Side-chain changes in a minibinder against a Tn3 transposase domain

The target was a Tn3 transposase DDE domain-containing protein from Gammaproteobacteria, possibly just one domain of the full protein. Its binding site was mostly helical, with hydrophobic side chains mixed among polar and charged ones. The binder was an 84-residue miniprotein.

Target sequence: MLDLYKQIPPTRITDLLLEVDAATGFTEAFTHLRTGAPCADRIGLMNVILAEGINLGLRKMADATNTHTFWELIRIGRWHVEGEAYDRALAMVVEASASSDGQFLLQTR

Starting binder sequence: DSGFFGKMSKKEKKKFIKKLSKNFGVPEENVETMVELVEAFDDEDKPEKKESKKFLLLALLFAYAKGKSGEELFAAVFEIQLLQ

Every structure and outcome here was computed, and none came from an assay. Each design was made from, and compared with, the parent sequence, meaning the top performer up to that point. All changes were in the binder.

At the start, the binder's third helix lay along the target's Gly53, Tyr86, Leu90 and Val93. Its fourth helix met the target's Arg12, Ile13 and Ile54, and its first reached Ser97.

The first design combined S52R, K53F and L83Y and was predicted to weaken binding greatly. In the binder's third helix, Ser52 had hydrogen-bonded to the backbone of target Glu52, and Lys53 had rested against target Gly53. Leu83, in the fourth, had only grazed target Leu56 and Ala64. All three replacements were bulkier, so crowding was plausible, but the variant could not be placed reliably.

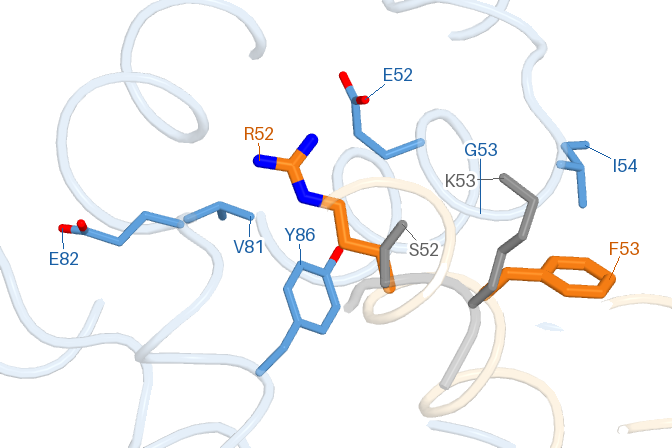
S52R and K53F near target Glu52, Gly53 and Tyr86, with old side chains in gray, new ones in orange and target residues in blue. In every panel, a dashed line is a polar contact in that particular model; the text goes by what most predictions agree on, which may be fewer bonds.

With E44Y, L56D and L60V, predicted affinity fell sharply, and no dependable complex emerged. The binder's Glu44 and Leu60 had made only slight contact, whereas its Leu56 had sat against target Leu50 and Gly53. Putting a carboxylate on that nonpolar surface was the likeliest problem, though it was not tested separately.

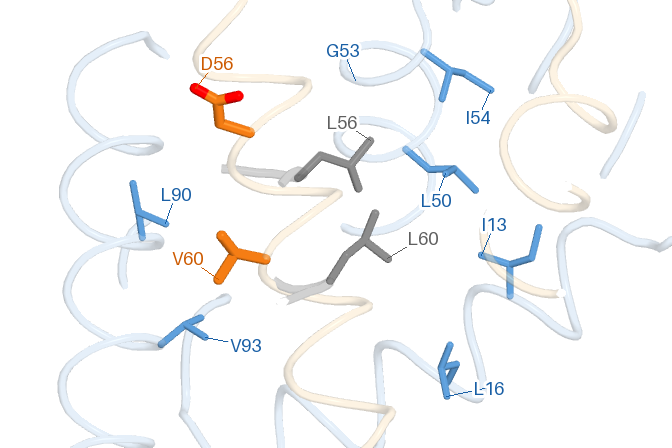
L60V and L56D with target Ile13, Leu16, Leu50 and Gly53.

The design carrying E44M, K49E and E79K underperformed in silico, and its placement was uncertain. The binder's Glu79 had lain against target Arg12, and its Lys49 had been near target Glu52. Both charge reversals could therefore have brought like charges together.

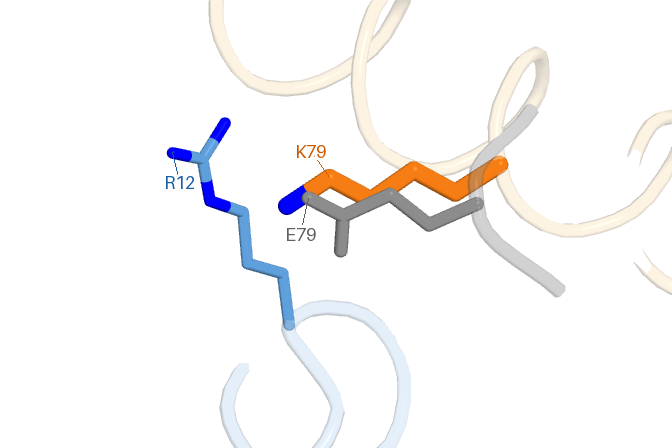
E79K beside target Arg12, with the variant overlaid on the earlier design's pose.

N23Q, S52V and A76F together left predicted affinity about the same. The binder's Gln23 still hydrogen-bonded to target Ser97, now through backbone. Val52 gave up serine's hydrogen bond but touched target Ile49 and Gly53, while Phe76 extended from target Ile13 to Leu16. Nearby third-helix residues lost contacts, so gains and losses may have cancelled. The parent sequence stayed.

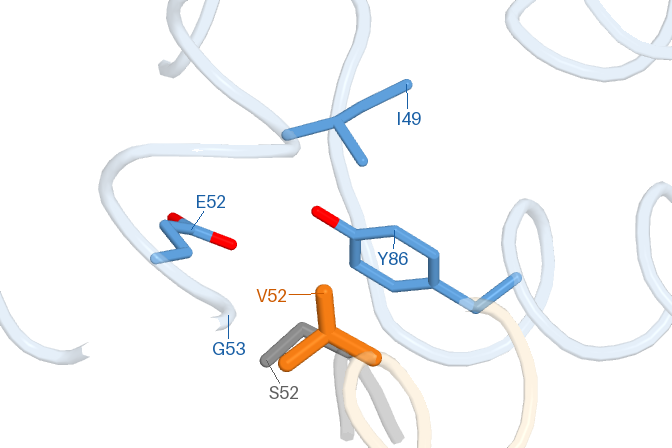
S52V among target Ile49, Glu52, Gly53 and Tyr86.

Pairing E44N with F62W was predicted to diminish binding severely. The binder's Phe62, in the third helix, had nestled among target Val20, Ala23, Thr24, Val93, Ala96 and Ser97. Tryptophan may have been too large for that space, although no trustworthy structure was available to check, and the loop change could have contributed.

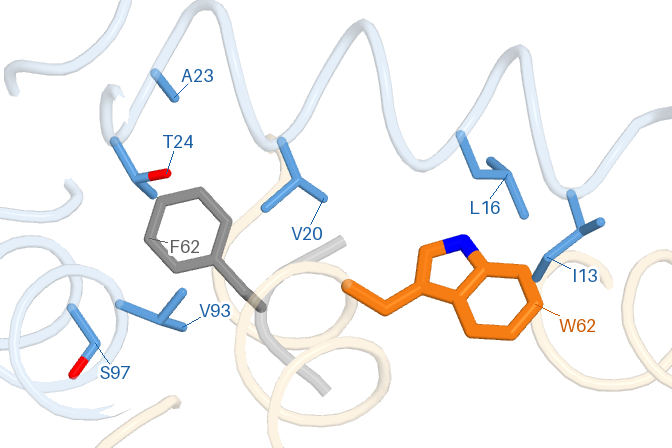
F62W near target Val20, Ala23, Thr24 and Val93, with the variant laid onto the earlier design's pose.

K49R with S52G outperformed the parent sequence in silico. The binder's Lys49 had only brushed target Asn55, whereas Arg49 lay against it and formed a hydrogen bond, a job suited to arginine's several donors. Gly52 lost the serine's hydrogen bond and kept only faint contact. The new bond may have outweighed that loss, or removing the side chain may have eased the fit. Both changes were carried forward.

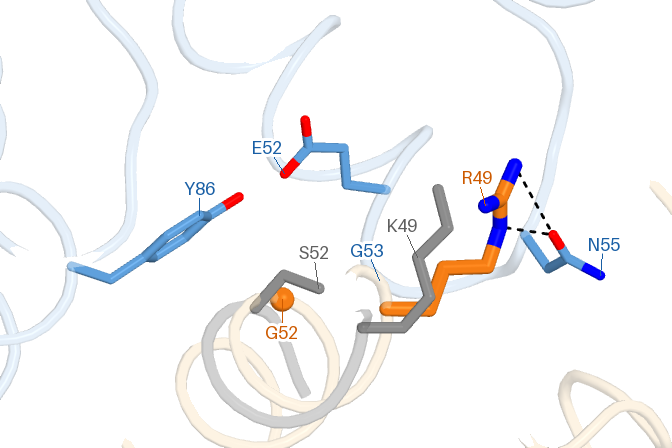
S52G and K49R with target Glu52, Gly53, Asn55 and Tyr86.

E79F, made alone, caused a large drop in predicted affinity and left the binding geometry unresolved. In the parent sequence, Glu79 had touched target Thr11 and Arg12 and hydrogen-bonded to the Arg12 backbone. A phenyl ring offers neither a hydrogen-bonding group nor a negative charge, which probably made it a poor partner there.

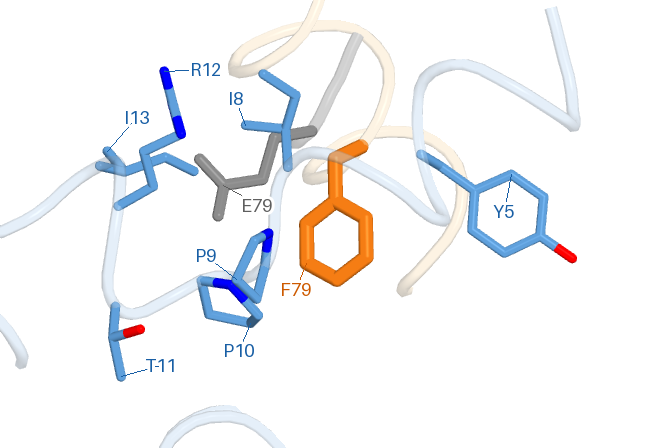
E79F next to target Thr11, Arg12 and Ile13.

Another single change, L83A, was predicted to weaken binding substantially. The binder's Leu83, near the end of the fourth helix, had by now settled against target Ile54. Alanine was probably too short to preserve that hydrophobic contact, though the variant gave no reliable arrangement to inspect.

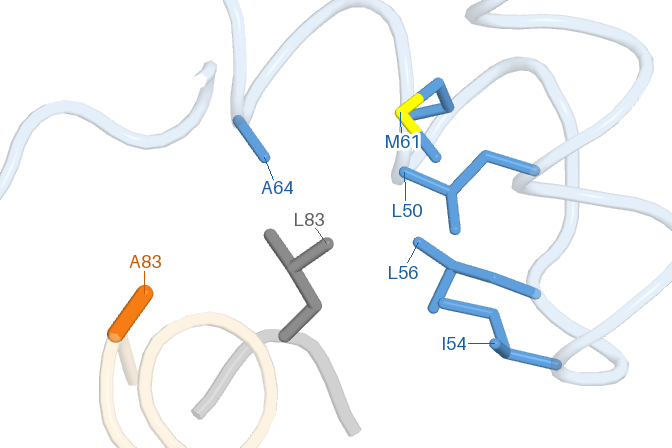
L83A near target Leu50, Ile54 and Leu56, with the variant superimposed on the earlier design's pose.

The combination of F41M, E48A and F62W underperformed badly in silico, with no credible placement. The binder's loop residue Phe41 had leaned on target Ile54, and its Glu48 had scarcely reached target Glu52. Tryptophan at binder position 62 had now accompanied a large decline in different company, which strengthened the suspicion of crowding without proving it.

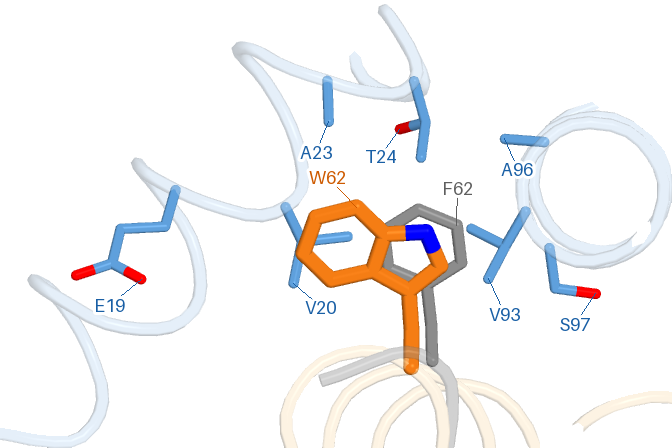
F62W surrounded by target Val20, Ala23, Thr24, Val93, Ala96 and Ser97.

Predicted affinity decreased steeply with E51D, L56F and K68Q, and the complex was again ill-defined. The binder's Glu51 had touched target Tyr86, its Leu56 had met Leu50 and Gly53, and its Lys68 had formed a salt bridge with Glu19. Neutral glutamine could not keep that bridge, and the rigid phenylalanine may have fitted poorly where leucine had been.

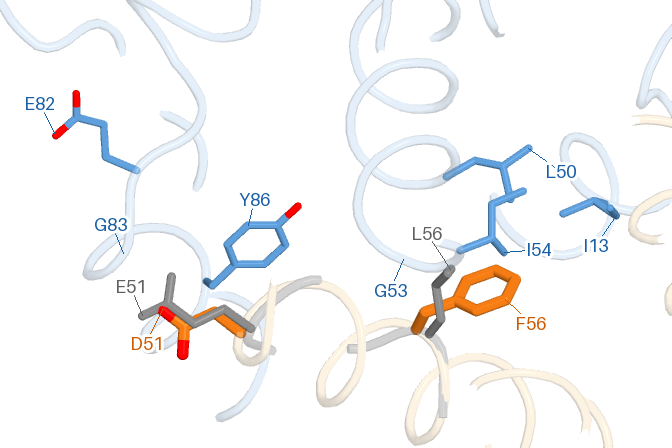
L56F and E51D with target Leu50, Gly53 and Tyr86.

On its own, I80A was predicted to strengthen binding. In the fourth helix, Ile80 had touched target Ile13, Leu50 and Ile54, and alanine retained only Ile13. The surroundings rearranged, however: binder Leu56 moved from target Leu50 to Ile13, binder Leu73 reached Leu16, and binder Ala76 reached Thr11. The branched isoleucine may have been propping the surfaces apart, so a smaller residue let its neighbors settle. This became the parent sequence.

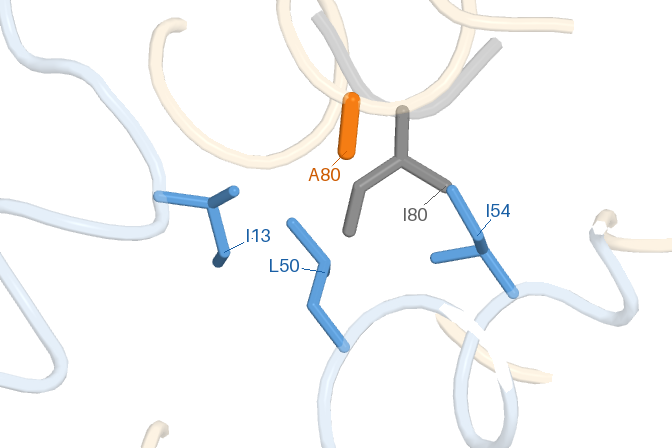
I80A facing target Ile13, Leu50 and Ile54.

Adding F55L, L58R and A76I increased predicted affinity. The binder's Leu55 kept most of phenylalanine's hydrophobic partners, exchanging target Val93 for Phe30. Arg58 stayed against target Leu90 and picked up Val93, presumably using the nonpolar stretch of its long side chain. Ile76 lay against target Arg12 and Ile13, and the binder's first helix gained contact with Val94. The benefit could not be assigned to one change, and all three were kept.

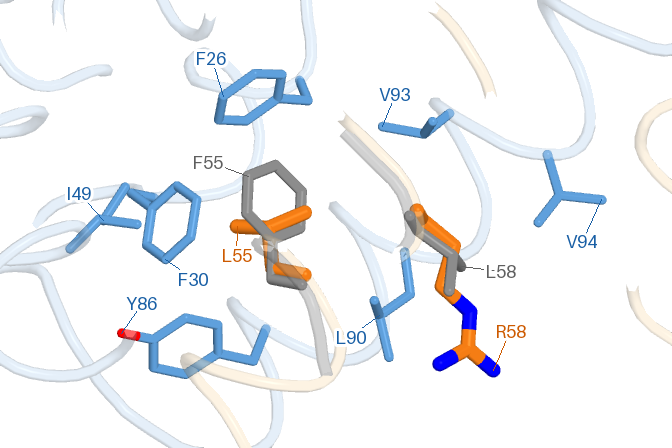
F55L and L58R with target Phe26, Phe30, Tyr86, Leu90 and Val93.

R49K and G52S restored two starting residues and were predicted to diminish binding. The binder's Lys49 still hydrogen-bonded to target Asn55 but no longer lay against it, while Ser52 formed hydrogen bonds to the backbone of target Ile49 and Gly53. Elsewhere, binder Arg58 lost target Val93 and binder Leu83 lost target Leu56. The added hydrogen bonds apparently did not make up for poorer packing.

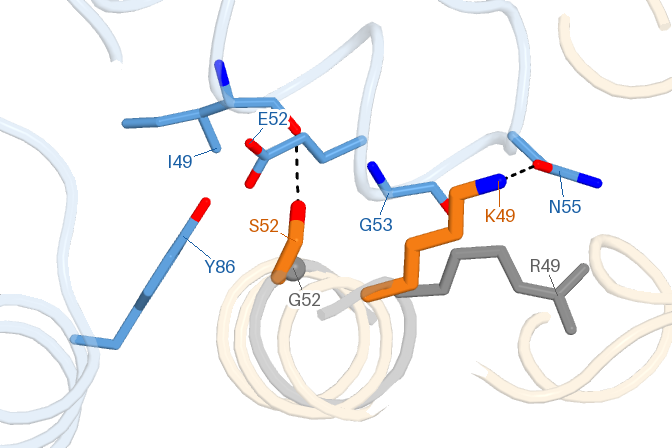
G52S and R49K beside target Ile49, Glu52, Gly53 and Asn55.

A design with D43T, E48K and K53I made no appreciable difference to predicted binding. The binder's Thr43 gained a hydrogen bond to target Asn55, Lys48 came against target Glu52 without a salt bridge, and Ile53 touched target Gly53 as lysine had. Binder Arg58 slipped off target Val93, perhaps offsetting those modest gains. None of these changes was retained.

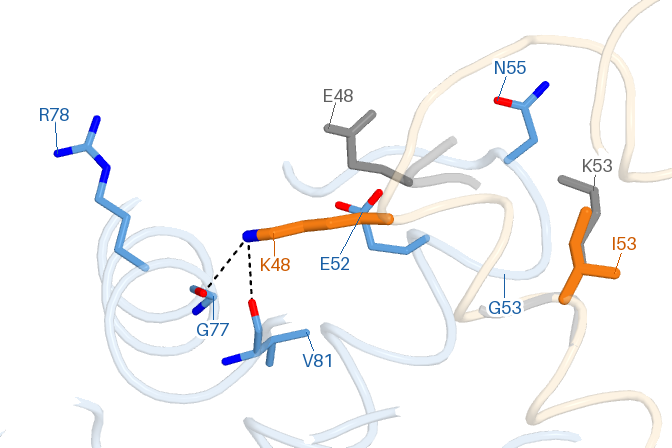
E48K and K53I near target Glu52, Gly53 and Val81.

K54R, L60F and E72R together were predicted to weaken binding markedly. Yet the binder's Arg54 kept target Leu90 and added a salt bridge to Asp87, and Phe60 pressed against target Ile13 and Leu16. Arg72 had no lasting contact, where glutamate had grazed target Arg12. Binder Asn23, Leu56 and Arg58 each lost a hydrophobic partner, which suggested a shifted fit, but the contacts did not explain so large a decline.

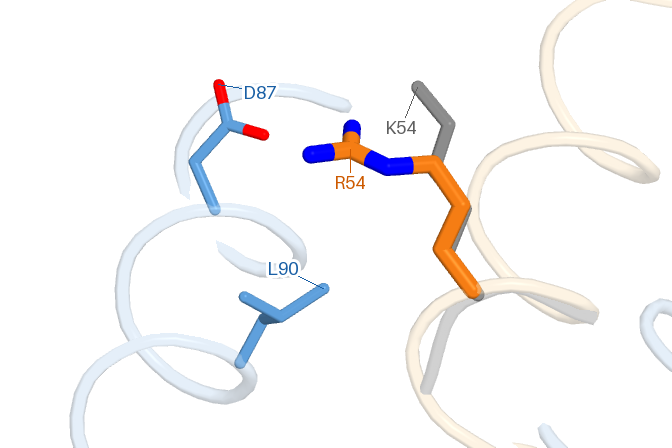
K54R with target Asp87 and Leu90.

E44S, E48K and E51K were predicted to boost binding. The binder's Glu51 had sat close to the similarly charged target Asp87, and Lys51 formed a salt bridge with it instead. Lys48 formed a salt bridge with target Glu52, hydrogen-bonded to the Val81 backbone and lay along Glu82 and Tyr86. In the loop, Ser44 touched target Asn55, as glutamate had not reliably done.

Matching charge to this acidic patch probably helped enough to outweigh some lost hydrophobic contacts. E48K had appeared earlier with no net gain, so its salt bridge seemed to depend on the accompanying changes. All three entered the parent sequence.

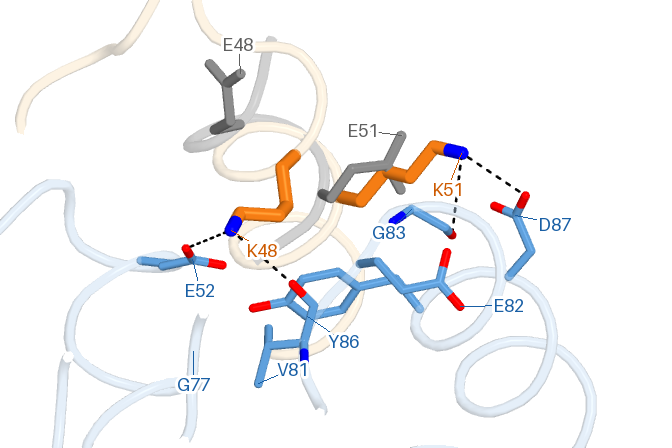
E48K and E51K with target Glu52, Val81, Glu82, Tyr86 and Asp87.

When D43T was paired with A59S, predicted affinity decreased. The binder's Thr43 lost the backbone hydrogen bond to target Asn55, although Asp42 gained a bond to that residue. Ser59 still touched target Val20, but brought a hydroxyl to a nonpolar surface. Binder Ser44, Lys48 and Lys51 also each lost a contact. D43T had earlier been part of a neutral design, so either A59S or the altered loop context could have been responsible.

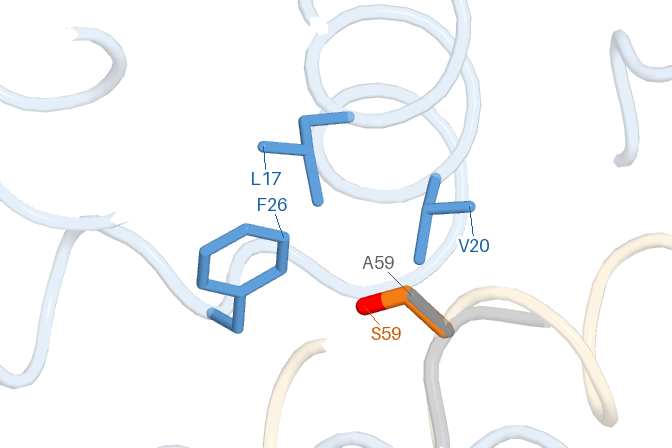
A59S near target Leu17, Val20 and Phe26.

S69I, F78W and E79H together underperformed by a wide margin in silico and yielded no convincing complex. The binder's Ser69 and Phe78 had made no persistent target contact, while its Glu79 had hydrogen-bonded to the backbone of target Arg12. Losing that glutamate fitted the earlier results at this position, though the other changes might have disturbed the binder's fold.

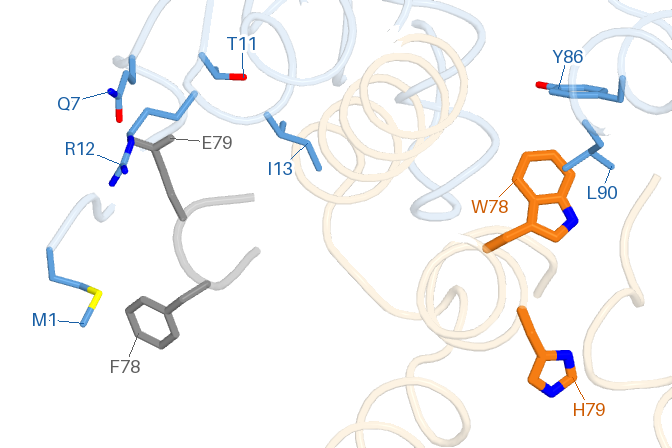
E79H and F78W with target Thr11, Arg12 and Ile13, the variant being placed on the earlier design's pose.

The single change F24L was predicted to weaken binding. In the binder's first helix, Phe24 had covered target Val93, Val94 and Ser97, whereas leucine only skimmed Ser97. Neighboring Asn23 also lost target Val94. The aromatic ring's reach seemed to matter beyond simple hydrophobicity.

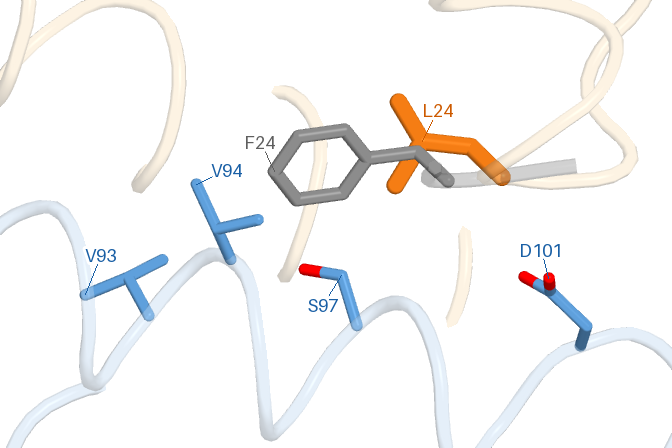
F24L beside target Val93, Val94 and Ser97.

The best design overall carried E44S, E48K, K49R, E51K, S52G, F55L, L58R, A76I and I80A. It far outperformed the starting binder in silico, and its interface was modelled with confidence.

Final binder sequence: DSGFFGKMSKKEKKKFIKKLSKNFGVPEENVETMVELVEAFDDSDKPKRKKGKKLLLRALLFAYAKGKSGEELFAIVFEAQLLQ

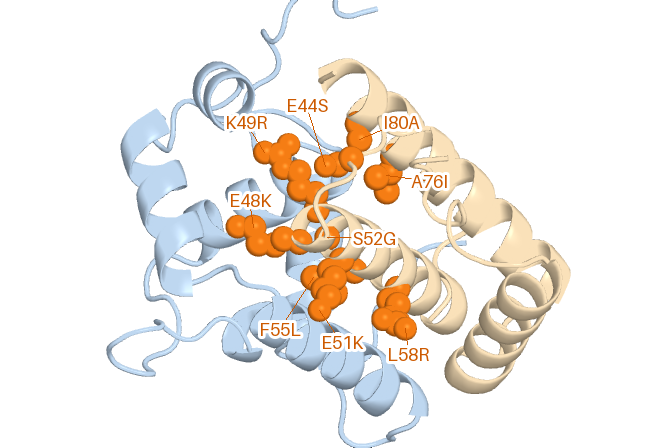
The whole final complex, with the target in pale blue, the binder in pale orange and side chains that differ from the start as orange spheres.

The predictions favored a hydrophobic center with carefully sized side chains. Single changes supported phenylalanine over leucine at binder position 24, against target Val93 and Val94, and leucine over alanine at 83, near target Ile54. At 80, facing target Ile13, they favored alanine over isoleucine. Evidence from combined changes supported keeping Phe62 between target Val20 and Val93, Leu56 against target Gly53, and Ala59 against target Val20. Leu55, Arg58 and Ile76 were favored as a group.

Around that center, the predictions favored complementary polar groups: binder lysines at 48 and 51 for target Glu52 and Asp87, together with Ser44, and Arg49 for target Asn55, together with Gly52. Binder Glu79 beside target Arg12 was worth keeping, since every design that replaced it fared worse, and the salt bridge from binder Lys68 to target Glu19 also persisted. The things to avoid appeared to be like charges facing each other, polar groups on the hydrophobic surface, tryptophan at binder position 62, and treating an added contact as proof of a better overall fit.